Interviewer: What part of the target does the binder cover?

Designer: It covers a patch of loops and short helices on a bacterial amidohydrolase, where exposed nonpolar side chains lie beside a histidine-rich site. All structures and binding effects here are computed, and none has been checked by experiment.

Interviewer: The target sequence is: MHLIDTHQHLWNLQQFPYAWCAGIPALNRSFLPGDYAAAAAGTGITRTVFVECDVDEPHALAEAQHIQSLASVSPAIAGIVASGRPENENFRTHLEALAQLPKVRGFRRVLHTQPDELSAQSRFIEHVRLLPEFGLSFDLCVLARQLPQAIALVDACPHVSFILDHAGVPDVKGRAFDPWREHLRALAERPNVACKLSGLVAYAGPDWTVADLQPWVEHVIACFGWDRVAWGGDWPVCTLGASLARWVEATRELTAGASESERARLFHRNAERLYRLEVASS

The starting design, a 67-residue minibinder, is: MRALSREELRREFEEYKRRKPWLFGEFDDDDFDRIVEEYYEYVAETILAGGEIGPFPVFLKVRFYFF

That design is our reference until a mutant outperforms it. What about mutating the binder's Tyr65 to Glu?

Designer: Tyr65 lies against the target's Trp20, Asp54, His112 and Thr113, and hydrogen-bonds to Asp54 and, through its backbone, Tyr203. The mutation is predicted to diminish binding. The mutant has no reliable pose, but losing the ring and placing a negative charge near Asp54 could both hurt.

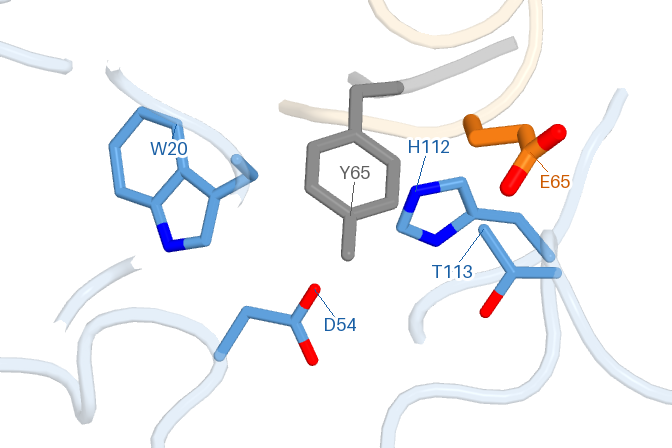
Tyr65 to Glu near the target's Trp20, Asp54, His112 and Thr113, with the old side chain gray, the new one orange and target residues blue. Throughout, dashed lines are the polar contacts of just the one model drawn; the text follows the consensus of the predictions, so the two can differ.

Interviewer: And Phe67 to Arg?

Designer: This terminal residue rests on the target's His9, Trp20 and Val237, while its backbone bonds to His7, His9, Arg108 and His166. Predicted affinity decreases. The binder's placement becomes uncertain, perhaps because a charged, flexible side chain suits this spot less than a nonpolar ring.

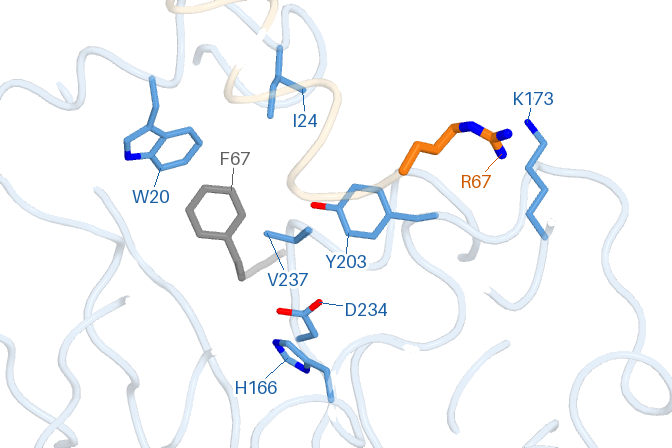
Phe67 to Arg, overlaid on the reference pose, near the target's Trp20, His166 and Val237.

Interviewer: What about Phe67 to Tyr?

Designer: That adds a hydroxyl to the ring touching the target's His9, Trp20 and Val237. It underperforms in silico, with no dependable pose. The site may lack room or a partner for a polar tip.

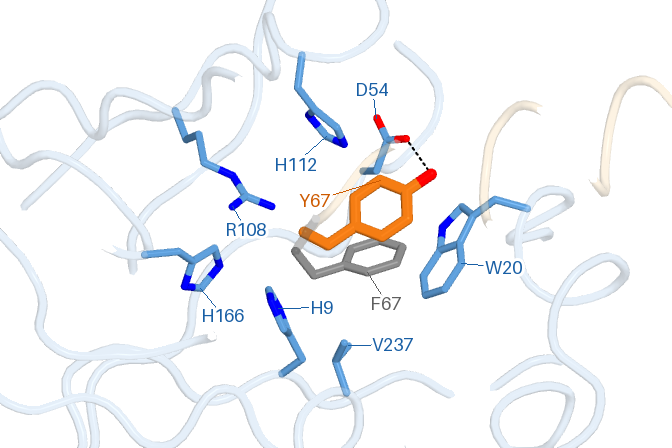
Phe67 to Tyr among the target's His9, Trp20, Arg108 and Val237.

Interviewer: How does Glu45 to Asp fare?

Designer: Glu45, on the binder's second helix, leans on the target's Pro25. The result is a predicted loss, and the binding mode is unresolved. Asp keeps the charge but is a carbon shorter, so it may reach the proline less well.

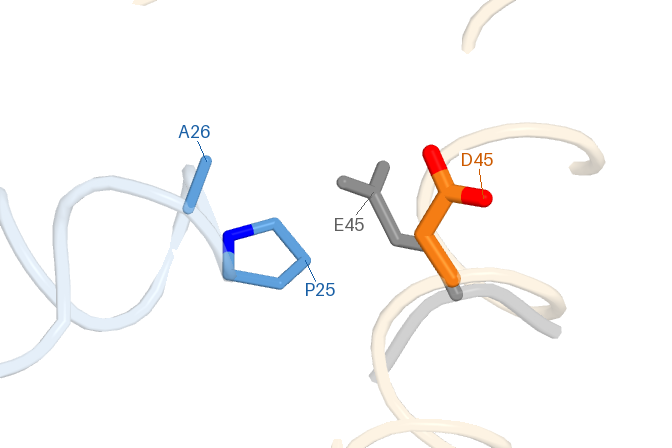
Glu45 to Asp beside the target's Pro25 and Ala26.

Interviewer: What about Val62 to Tyr with Phe66 to Ile?

Designer: Val62, on the third helix, touches the target's Trp20, Gly23 and Ile24. Phe66 meets its Leu143, Val169 and Tyr203, with a backbone bond to His112. The pair comes out behind in the prediction and yields no trustworthy pose. Tyrosine might crowd position 62, but the two effects cannot be separated.

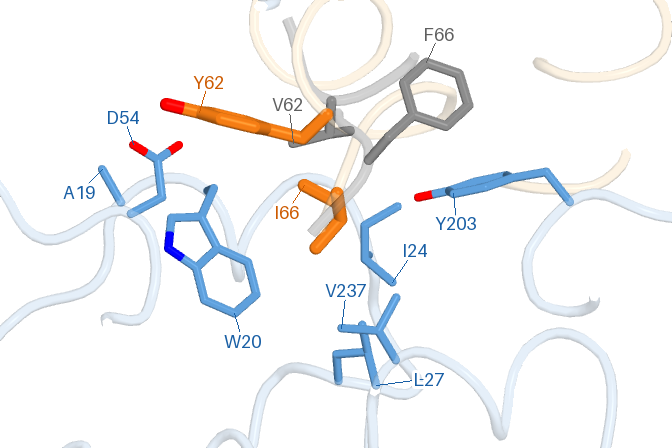
Val62 to Tyr and Phe66 to Ile near the target's Trp20, Ile24 and Tyr203.

Interviewer: And Val58 to Tyr with Tyr65 to Phe?

Designer: Val58 sits on the target's Trp20 and Ala22, and Tyr65 bonds to its Asp54. Together the mutations are predicted to diminish binding. With the pose uncertain, either added bulk at 58 or the missing hydroxyl at 65 could be responsible.

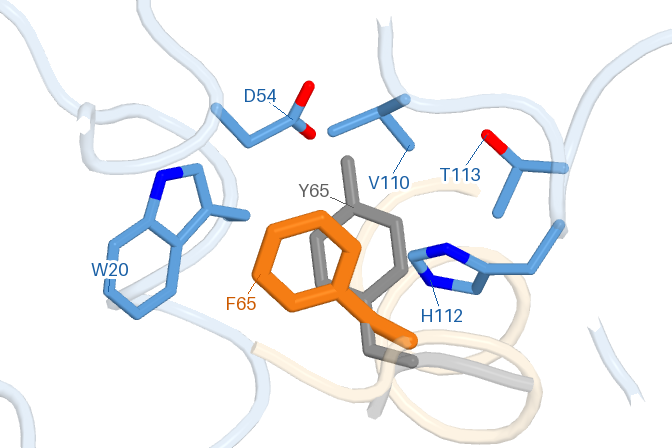
Tyr65 to Phe near the target's Trp20, Asp54 and Thr113.

Interviewer: What does Leu23 to His do?

Designer: The binder's Leu23 is a loop residue resting against the target's Thr113. Predicted affinity falls, and no clear pose emerges. A polar ring may make a poorer cover for the threonine's methyl group.

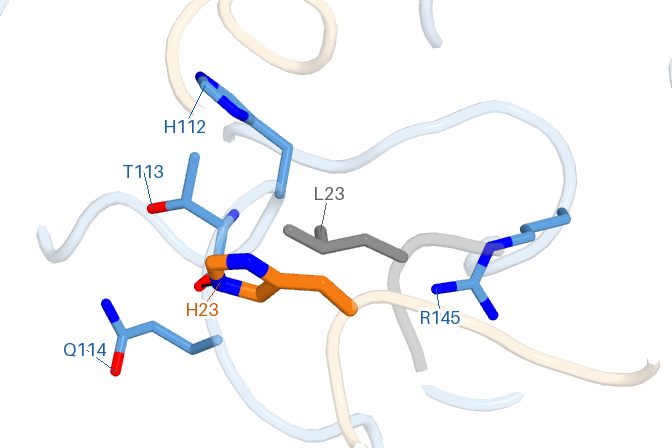
Leu23 to His near the target's His112, Thr113 and Gln114.

Interviewer: How about Tyr65 to Asn?

Designer: This replaces the ring touching the target's Trp20, His112 and Thr113 with a small amide. The mutant underperforms in silico and cannot be placed with confidence. Asn is uncharged, so lost aromatic surface may be what it shares with Glu.

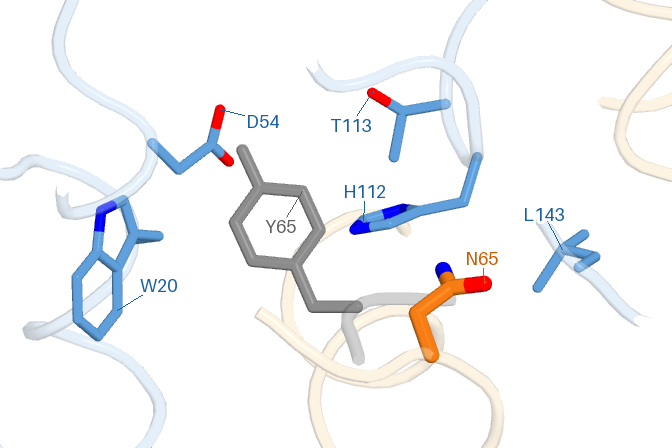
Tyr65 to Asn near the target's Trp20, Asp54 and His112.

Interviewer: And Lys20 to Tyr with Phe66 to Tyr?

Designer: The binder's Lys20 has no lasting target contact, while Phe66 lies on the target's Leu143, Val169 and Tyr203. This is a predicted gain, and the mutant becomes the reference. Tyr66 keeps the same partners and Tyr20 acquires none, so the contacts neither explain the gain nor show which mutation supplies it.

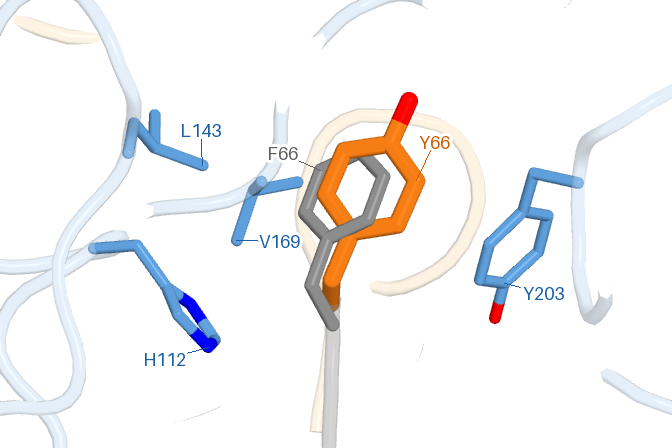
Phe66 to Tyr among the target's His112, Leu143, Val169 and Tyr203.

Interviewer: What about Tyr65 to Phe alone, on that reference?

Designer: Here Tyr65 bonds to the target's Asp54 and touches Thr113. Predicted affinity decreases sharply, leaving no reliable pose. Only the hydroxyl is removed, which suggests that the bond to Asp54 matters in this setting.

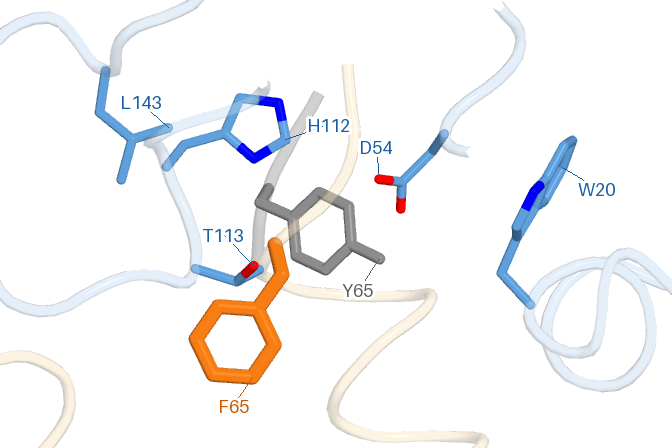
Tyr65 to Phe, overlaid on the reference pose, near the target's Trp20, Asp54 and Thr113.

Interviewer: How does Gly51 to Leu turn out?

Designer: Gly51, in a binder loop, makes no consistent contact with the target. The mutation is predicted to boost binding greatly and is carried forward. Leu51 settles against the target's Pro25 and Asn28, probably burying surface that glycine leaves uncovered.

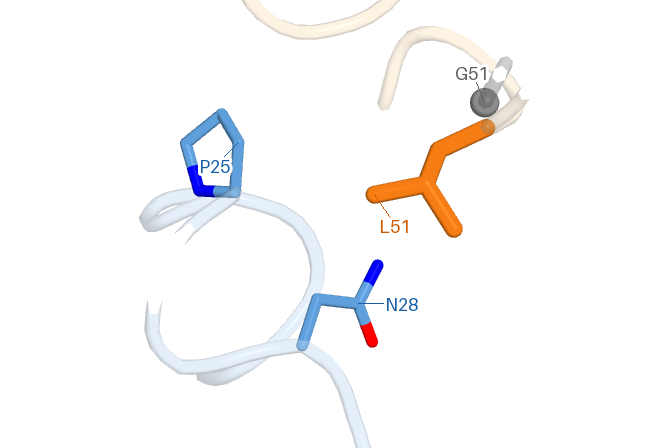
Gly51 to Leu beside the target's Pro25 and Asn28.

Interviewer: What about combining Thr46 to Gly, Pro57 to Leu, Tyr65 to Phe and Tyr66 to Leu?

Designer: Thr46 grazes the target's Pro25, and Pro57 has no regular partner. Tyr65 touches the target's Trp20, Asp54 and Thr113, bonding to Asp54 and Tyr203. Tyr66 covers its Leu143, Val169 and Tyr203, with backbone bonds to His112 and His166. The mutant comes out far behind in the prediction, its pose unresolved. Glycine could loosen the second helix, but no single mutation can be blamed.

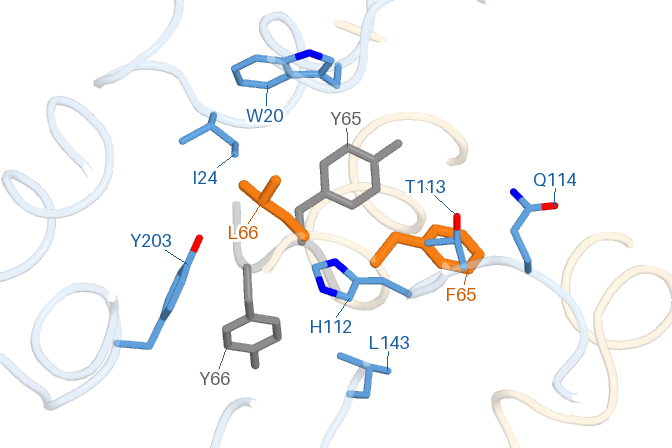
Tyr65 to Phe and Tyr66 to Leu, overlaid on the reference pose, near the target's Trp20, His112, Leu143 and Tyr203.

Interviewer: And Pro57 to Leu, Val62 to Ser, Tyr65 to Phe and Tyr66 to Val?

Designer: Positions 57, 65 and 66 start as just described, and Val62 touches the target's Trp20, Gly23 and Ile24. This mutant outperforms the reference in silico and replaces it. Leu57 stays clear of the target, and Ser62 keeps Gly23 and Ile24. Phe65 gives up the target's Asp54 but lies on Trp20, Ile24 and Thr113, while Val66 touches His112 and Val169. The binder's Lys61 loses its contact with the target's Thr113, and Phe64 its backbone bond to His112.

The Asp54 bond is therefore dispensable in this combination. Smaller neighbors may let Phe65 settle differently, though the credit belongs to the whole set.

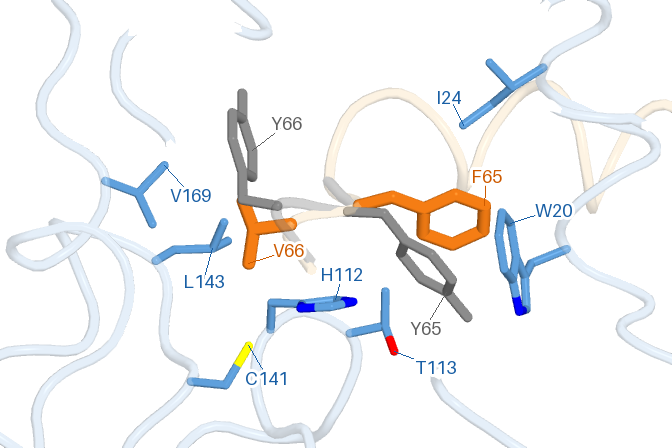
Tyr65 to Phe and Tyr66 to Val near the target's Trp20, Ile24, His112 and Val169.

Interviewer: What does Val66 to Arg do?

Designer: Val66 touches the target's His112 and Val169, with a backbone bond to His112. Predicted affinity increases, so this becomes the reference. Arg66 keeps that bond and lies along the target's Val169 and Tyr203, which suggests that its reach helps. The binder's Lys61 and Phe64 recover their contacts, Phe67 trades the target's Val237 for Val110, and Phe65 leaves Ile24.

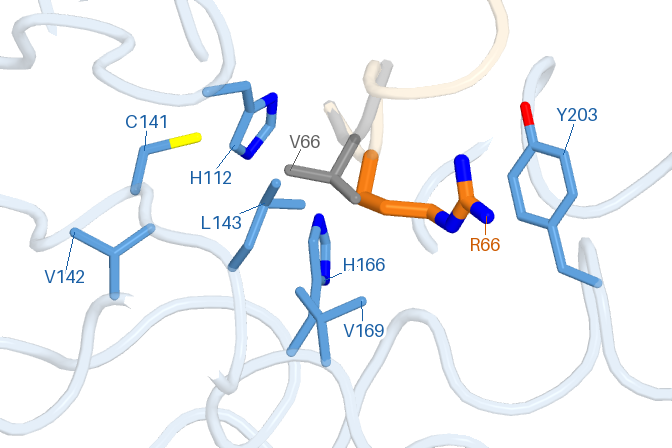
Val66 to Arg near the target's His112, Val169 and Tyr203.

Interviewer: And Leu51 to Arg?

Designer: Leu51 rests on the target's Pro25 and Asn28. The mutation brings a predicted loss, so Leu stays. Arg51 bonds to the backbone of Asn28 but gives up the packing, apparently a poor exchange.

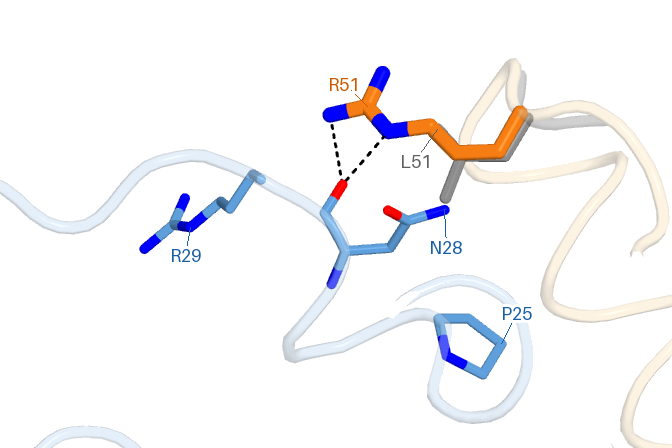
Leu51 to Arg near the target's Pro25, Asn28 and Arg29.

Interviewer: Which design is best overall?

Designer: The Val66 to Arg mutant, which far outperforms the start in silico and has a confidently modeled interface. It carries Tyr20, Leu51, Leu57, Ser62, Phe65 and Arg66.

Its sequence is: MRALSREELRREFEEYKRRYPWLFGEFDDDDFDRIVEEYYEYVAETILAGLEIGPFLVFLKSRFFRF

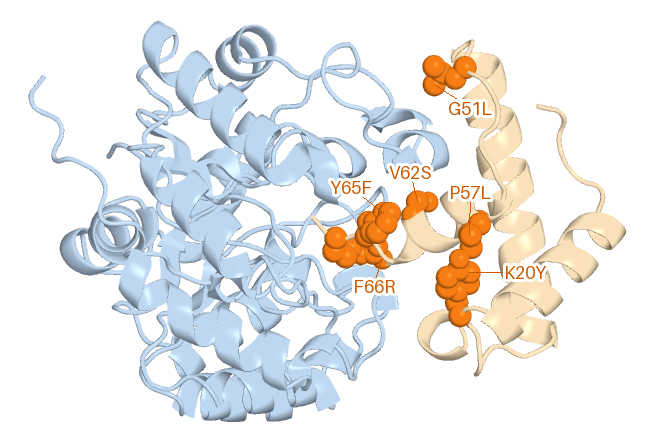
The final complex, with the target pale blue, the binder pale orange and side chains that differ from the start as orange spheres.

Interviewer: So what does this target want from a binder?

Designer: The predictions favor a tail whose backbone bonds to the target's His112, Tyr203 and the site around His7, His9, Arg108 and His166. On that tail they favor Phe at 67 and an aromatic ring at 65, both against the target's Trp20, and a side chain at 66 long enough to reach Tyr203, such as Arg.

They also favor covering the target's Pro25, with Leu at 51 and Glu at 45. The binder's Trp22 and Leu23 hold the stretch around the target's Thr113, while Tyr42, Val58 and a small residue at 62 cover the stretch from its Trp20 to Pro25.

The predictions disfavor Arg or Tyr at 67, Glu or Asn at 65, Asp at 45, His at 23 and Arg at 51. Phe at 65 depends on its surroundings, so it is best judged together with the mutations that accompany it.